Shaping a minibinder against ATP synthase subunit delta

The surface that this binder covered combined one face of a helix, several strands and the neighboring loops, with many nonpolar side chains and a few charged ones. It belonged to ATP synthase subunit delta from Zetaproteobacteria, or possibly to one domain of it. Nothing here was measured: every structure and every effect on binding was predicted.

The target sequence: MSTSQISRRYARALFDLIQEGADLRGDLEKVAAVVATDEVADFLASPEYPAELKKQVIVKSAGGVSSEVDRLVALLADRGKASLLSEIHSFVEEMLHQAESELEADVVVATAMDPALQEKLSAALTASTGKKVRLNVSEDNSILGGMVIRIGDRKIDYSLRAKLNGLRRTLAA

The starting binder, a helical design of 72 residues: MKREKKERIKREFREVIKEFKEEGKPTKHINQRINRLVVEWIDLGGIEDLPELLPYFKEFDEIKEKLEEKQQ

Predicted complex (target, then binder):
């Protein structure tokens, strides 16, 4: 497994914790900045220093961190991978940015929509919301023409006729 | 130009409503035309302009309800 693959694996785990509500982002940024300096990077590369010392130097240089980030730094230092913290932070920020820039749209139509029209709808919704929109399209001939659109994690069951004002209020709020 | 494009789309909605009344049912062709018009409308003015189409969707709704009452 490449170092980049290792870093991405740690980043995925941290991203998942952040999405579940863990307050790790600020402290992760601090330790990442510390290990990115040339002086600290040279120190971490030296085999003469024990892992506990490397952890203490990182945490103290960051000005102290939460217990969760402290344990992460200790774990990485024990495995000789504390220098990966900078790359791990970069992948976490990338994953967070990607998650903030994508929406899912559940679209129900009365009659099948060909792929070209689906692509136009995705592009139009993306332009309107400022986020990339991924479509999930299904048929329900009980609705009359047009479409039912649900965007994001909203639970509004929406026919185009019955939900237009509801959708507008939700996006405006 | 955007205003003119919006008026064309509204005119096409009125045409689709007329065709729906004449056919007495929501055919595949009518539904496909509505799909294309809704997508074109969103592409032109975003989801913020969808309320301007509400009168047309209300009219479709009324026609559908009348058709369902007759079938029962």
């Amino acid at each position: 497994m490449s170092t980049s693959q290792i870093s991405r694996r740690y980043a995925r785990a941290l991203f998942d914790l952040i999405q579940e509500g863990a307050d790790l982002r600020g402290d992760l940024e601090k330790v990442a900045a510390v290990v990115a300096t040339d002086e600290v990077a040279d120190f971490l590369a030296s085999p003469e220093y024990p892992a506990e010392l490397k952890k203490q130097v990182i945490v103290k240089s960051a000005g102290g961190v939460s217990s969760e980030v402290d344990r992460l730094v200790a774990l990485l230092a024990d495995r000789g991978k504390a220098s990966l913290l900078s790359e791990i932070h970069s992948f976490v920020e990338e994953m967070l940015h990607q998650a903030e820039s994508e929406l899912e749209a559940d679209v129900v139509v009365a009659t099948a929509m060909d792929p070209a029209l689906q692509e136009k709808l995705s592009a139009a919704l993306t332009a309107s919301t400022g986020k990339k929109v991924r479509l999930n399209v299904s048929e329900d001939n009980s609705i009359l023409g047009g479409m039912v659109i649900r965007i994001g994690d909203r639970k509004i069951d929406y026919s185009l006729r019955a939900k237009l004002n509801g959708l507008r209020r939700t996006l405006a709020a | 130009m955007k205003r003119e494009k919006k008026e064309r789309i509204k005119r096409e909605f009125r045409e689709v409503i007329k065709e729906f009344k004449e056919e007495g049912k929501p055919t595949k062709h009518i539904n496909q035309r509505i799909n294309r018009l809704v997508v074109e409308w969103i592409d032109l003015g975003g989801i913020e302009d969808l309320p301007e189409l509400l009168p047309y969707f209300k009219e479709f709704d009324e026609i559908k309800e009348k058709l369902e009452e007759k079938q029962q």

Each round applied swaps to the best design so far, the incumbent. Residues numbered above 100 belong to the target, and all others named here to the binder.

Looking first at V38L/G45E/F60M, the predicted binding verdict was favorable, and this design became the incumbent. In the binder's second helix, L38 kept valine's contact with target M147 and also reached Y158. In the third helix, M60 lay against L160, where phenylalanine had met L144. E45 made no lasting contact. Better nonpolar coverage may explain the gain, though no swap was tested alone.

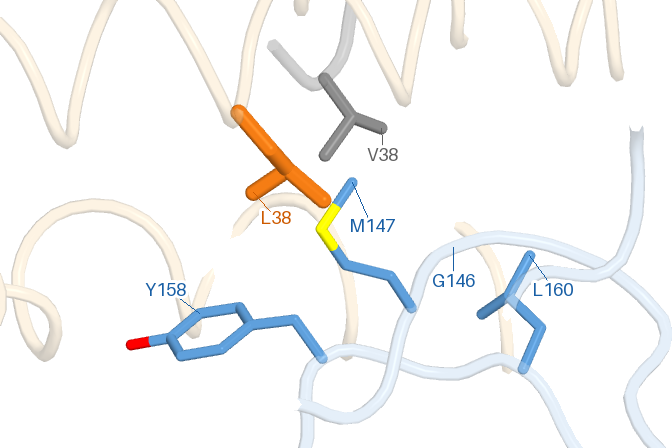
V38L near target M147 and Y158, with the old side chain gray, the new one orange and target residues blue. Each close-up shows one of several predicted models, with close polar atoms joined by dashes; the text counts only contacts that most of the models share.

As a result of V39L/Q72M, predicted affinity fell sharply. V39 had nestled against L117, K120 and L121 on the target helix, while Q72, at the binder's tip, had no steady partner. The variant could not be placed reliably, so crowding by the longer leucine is only a guess.

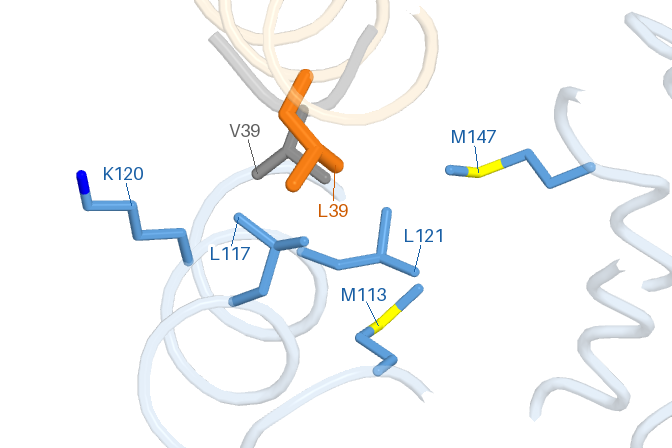
V39L beside target L117, K120 and L121.

Then came P26M/N35L/R36E, and its modelled consequence for complex formation was a gain. The loop residue M26 stayed on target L144. L35 gave up asparagine's hydrogen bond to the T111 backbone and settled on G146 and M147, a plausible home for a nonpolar side chain. E36 rested on L117, which arginine had only grazed. All three swaps were carried forward.

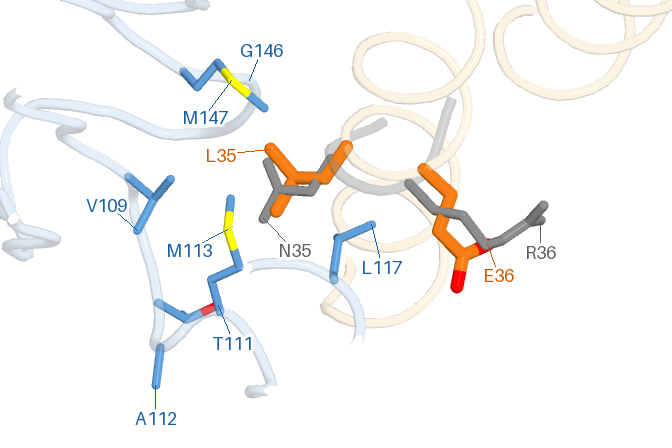
N35L/R36E with target T111, L117, G146 and M147.

For L35M/L53I/E65H, the computed verdict was neutral, and the incumbent stayed. M35 kept target M147 and traded G146 for V109, suggesting that either nonpolar side chain could serve. I53 brushed Y158 as leucine had, and H65 lost glutamate's contact with K163.

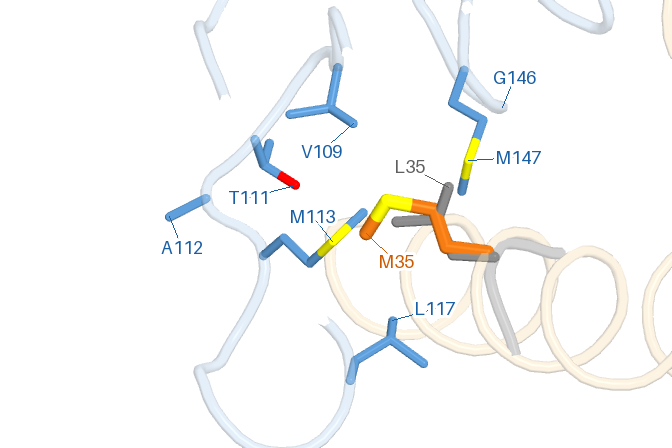
L35M near target V109, G146 and M147.

With I42F/L54Q/F57V, much predicted affinity was lost. F42 left target A124 for L121, I149 and Y158, while binder D43 also lost A124. Q54 and V57 still met Y158, but one was now polar and the other smaller, perhaps covering the ring less well.

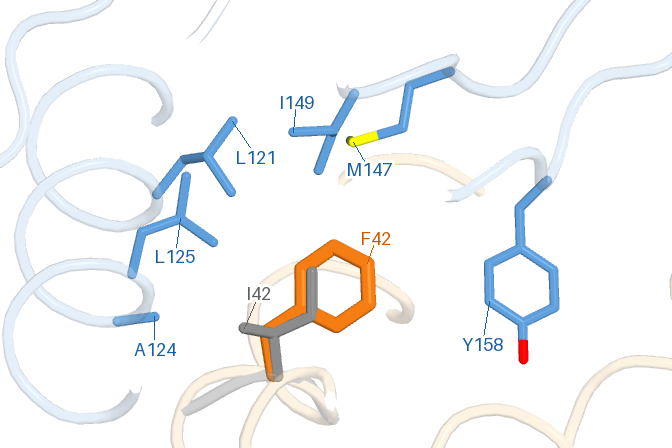
I42F among target L121, A124, I149 and Y158.

N31A/I42G/L53F brought a large loss in modelled binding, with no dependable structure for the complex. Alanine could not supply N31's hydrogen bond to the target's G146 backbone, and glycine removed the side chain that met A124. Either could have hurt, as could a larger residue at 53, near Y158.

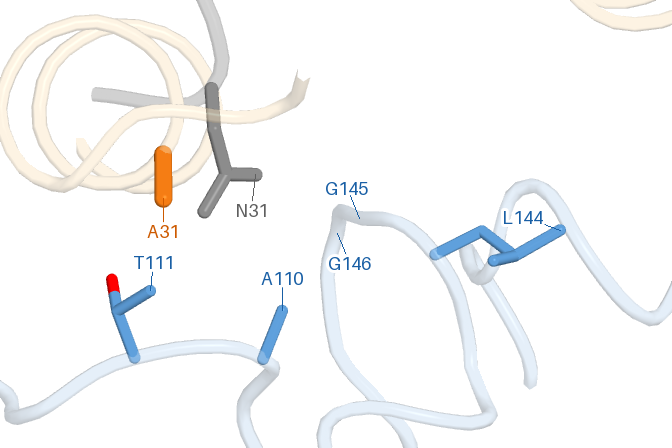
N31A beside target G145 and G146.

Turning to I42V/G46D/L50M, the predicted verdict was unfavorable. V42 touched target A124 and L125, M50 preserved leucine's contacts with Y158, and D46 skimmed S128 and R154. Next door, binder I47 lost its backbone hydrogen bond to S128, so replacing the flexible glycine may have disturbed that loop.

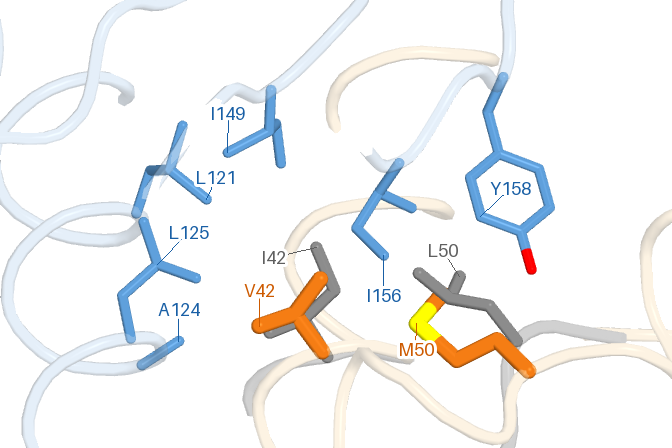
I42V/L50M with target A124, L125 and Y158.

After F57Q/M60Y/D61E, computed affinity dropped steeply. The binder shifted: Q57 left target Y158 and, like E61, met L167, while Y60 only grazed L160 and L164. Binder L50 lost its backbone hydrogen bond to Y158. The old nonpolar residues may have been holding the third helix in place.

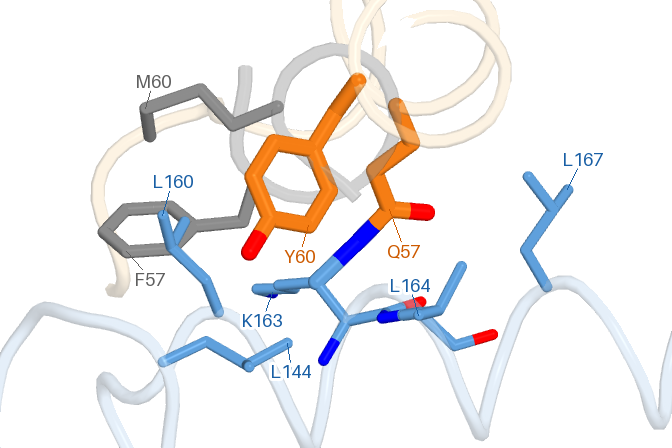
F57Q/M60Y near target L160, L164 and L167, with the old binder laid onto the new pose.

The predicted consequence of L54Y/M60W/K64D was a loss, again with a shifted binder. Y54 left target Y158, and W60 spanned L160 and K163. The short, acidic D64 kept neither lysine's contact with L144 nor its hydrogen bond to the R161 backbone. L50's bond to Y158 disappeared here too.

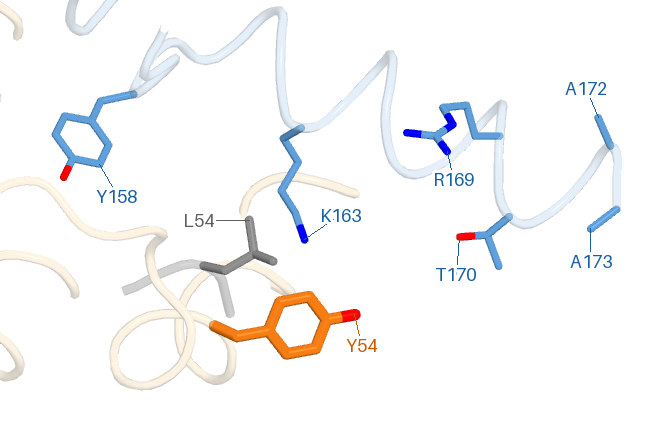
L54Y near target Y158 and K163.

On E36D/I42R/I47V, the modelled verdict was strongly unfavorable, and no trustworthy complex emerged. The swaps shortened side chains that had touched target L117 (from position 36) and R154 and I156 (from 47). They also put a charge at 42, facing nonpolar surface around A124, which was plausibly costly.

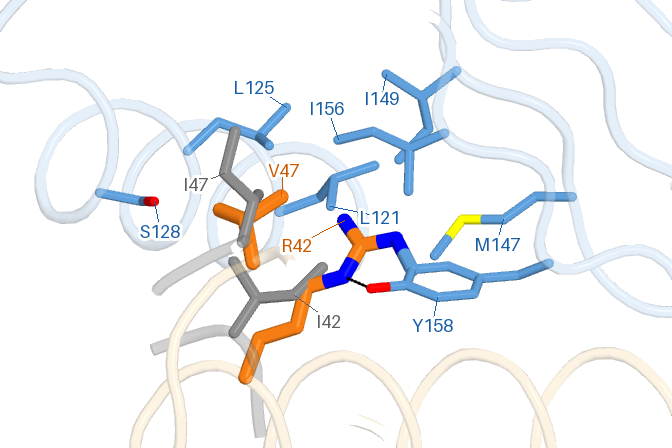
I42R/I47V with target L121, L125, S128 and I156.

As a result of I47G/K64S, predicted affinity declined. Glycine gave up isoleucine's packing against target R154 and I156, although its backbone bonded to R154 and binder G46 took over the bond to S128. S64 scarcely reached L144 and lost the bond to R161. Backbone bonds apparently did not make up for the missing side chains.

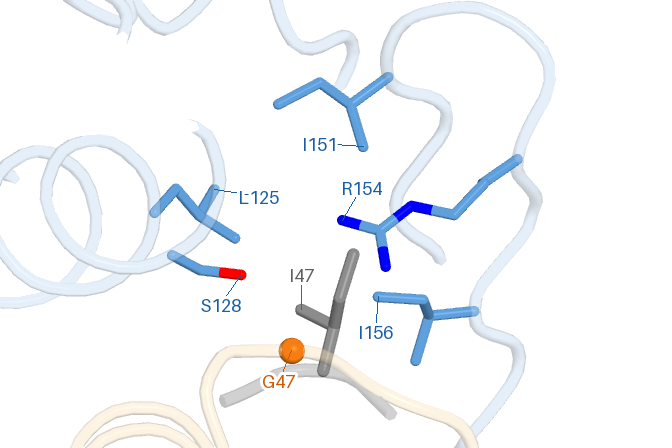
I47G near target S128, R154 and I156.

I42L/L50Y made no real difference to modelled complex formation, so it was not kept. L42 lightly touched target L121, A124, I149 and Y158. Y50 spread along I156, D157 and Y158, keeping the backbone bond to Y158 and adding a hydrogen bond to the D157 backbone. A broader footprint did not mean a better design.

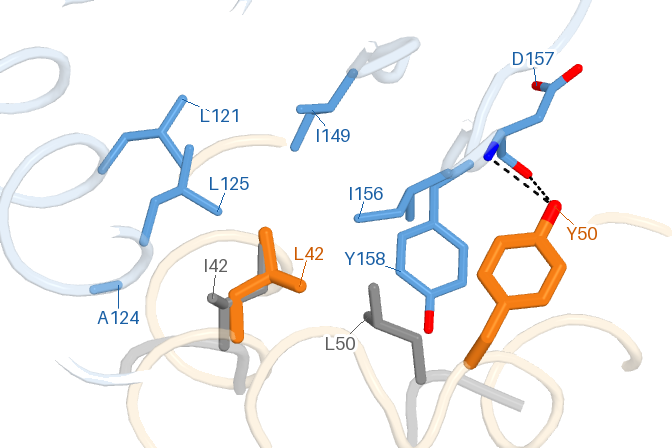
I42L/L50Y with target A124, I156, D157 and Y158.

Looking at P51H/L54R, the predicted verdict was favorable, and the pair joined the incumbent. H51 brushed target Y158 as proline had, and R54 touched it less than leucine. Farther away, binder Q32 gained a hydrogen bond to D114. The local contacts did not explain the gain.

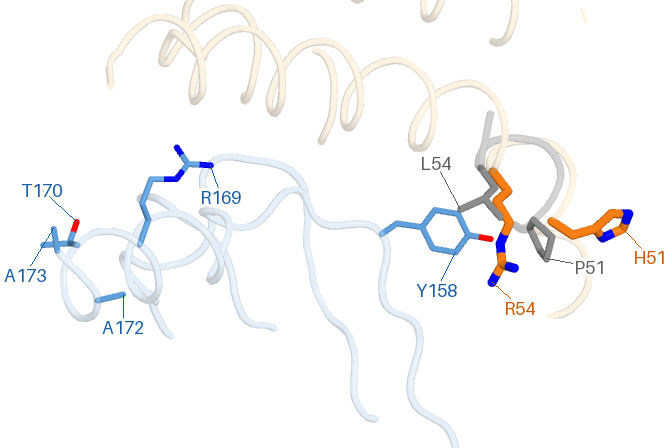
P51H/L54R near target Y158 and R169.

Following I34K/L38F/E48D, expected affinity plunged, and the binder's position became uncertain. K34 put a charge near target G146, F38 added bulk where leucine had fitted against M147 and Y158, and D48 shortened the side chain that formed a salt bridge with R154. Their separate costs could not be resolved.

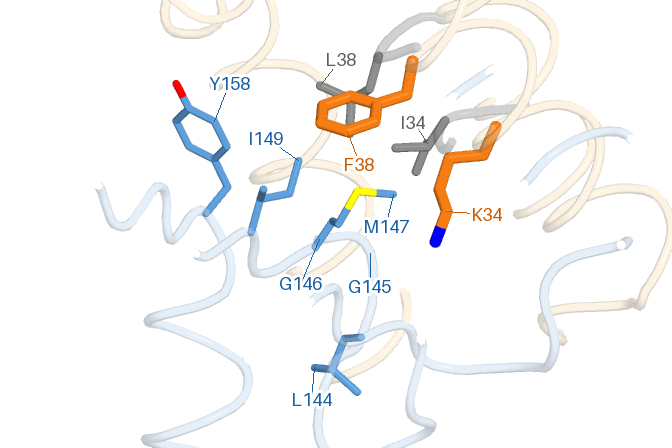
I34K/L38F with target G146, M147 and Y158.

For G46A/I47V/R54E, the computed consequence was a large loss. V47 still met target R154 and I156, but its backbone bond to S128 was gone, as in the earlier round that replaced G46. A46 still skimmed S128, and E54 reversed a charge while remaining at the edge of Y158. Loop strain is one possible reading.

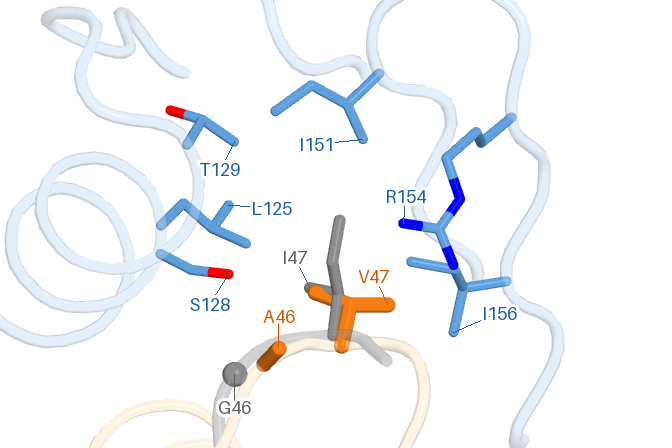
G46A/I47V near target S128, R154 and I156.

The predicted verdict on F20I/E68Y was unfavorable. In the binder's first helix, I20 lost phenylalanine's light touch on target L160. Y68 gave up glutamate's packing and hydrogen bond with K163 and merely brushed R168. An acidic residue may suit that basic neighborhood better.

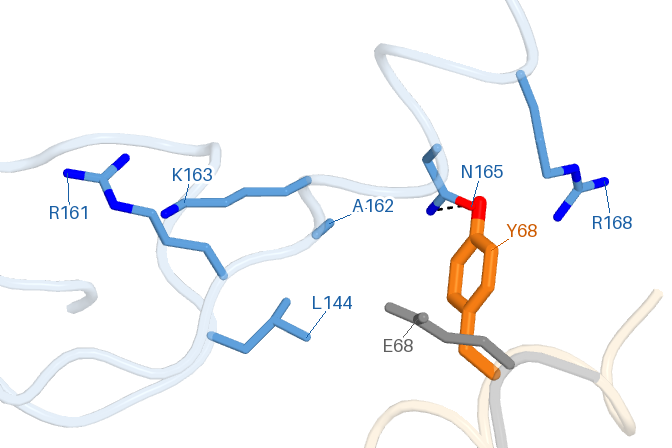
E68Y near target K163 and R168.

With L53W/F57N, modelled affinity fell a long way. The binder moved, W53 found no stable partner, and the small, polar N57 left target Y158 for a glancing contact with K163. Binder K64 also lost L144. This again suggested a need for phenylalanine at 57.

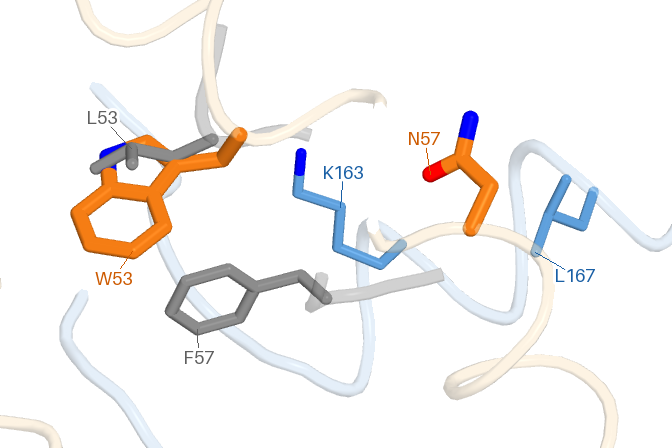
L53W/F57N near target K163 and L167, with the old binder laid onto the new pose.

F20L/I47V meant a loss for predicted complex formation. L20, like I20, made no lasting target contact. V47 kept I156 and the backbone bond to S128 but no longer packed against R154. Both smaller side chains gave up contact, so either may have contributed.

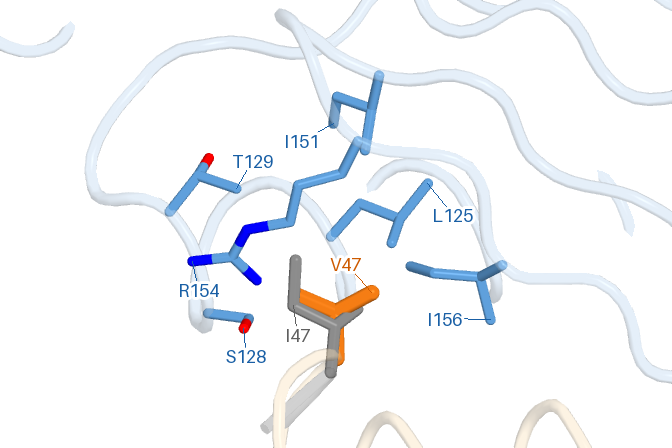
I47V beside target S128, R154 and I156.

The best design overall carried V38L/G45E/F60M, P26M/N35L/R36E and P51H/L54R. It was predicted to bind far better than the start, with a confidently modelled interface.

Its sequence: MKREKKERIKREFREVIKEFKEEGKMTKHINQRILELLVEWIDLEGIEDLHELRPYFKEMDEIKEKLEEKQQ

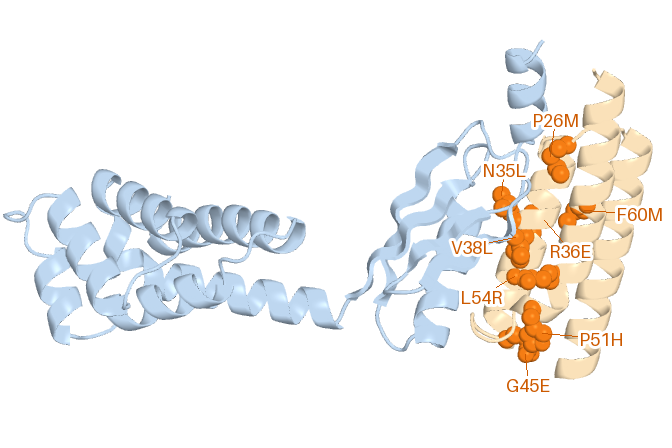
The whole final complex, with the target pale blue, the binder pale orange and side chains that differ from the start as orange spheres.

So what did this target want? The predictions favored medium-sized nonpolar side chains along the binder's second helix: leucine or methionine at 35 against target M147, leucine at 38 against M147 and Y158, valine at 39 against L117, K120 and L121, and isoleucine or perhaps leucine at 42 by A124. In the following loop they favored G46 and I47, with the latter against R154 and I156. In the third helix they favored F57 on Y158, M60 on L160, and leucine or perhaps tyrosine at 50, bonded through its backbone to Y158. Around these, the best model had polar links from binder N31 to target G146, Q32 to D114, E48 to R154, K64 to R161 and E68 to K163.

The predictions argued against extra bulk at 38 and 39, aromatics at 60, charge or large size changes at 42, any side chain at 46, and smaller residues at 20, 47, 57 and 64. Because the swaps always came in groups, each of these preferences remains an inference.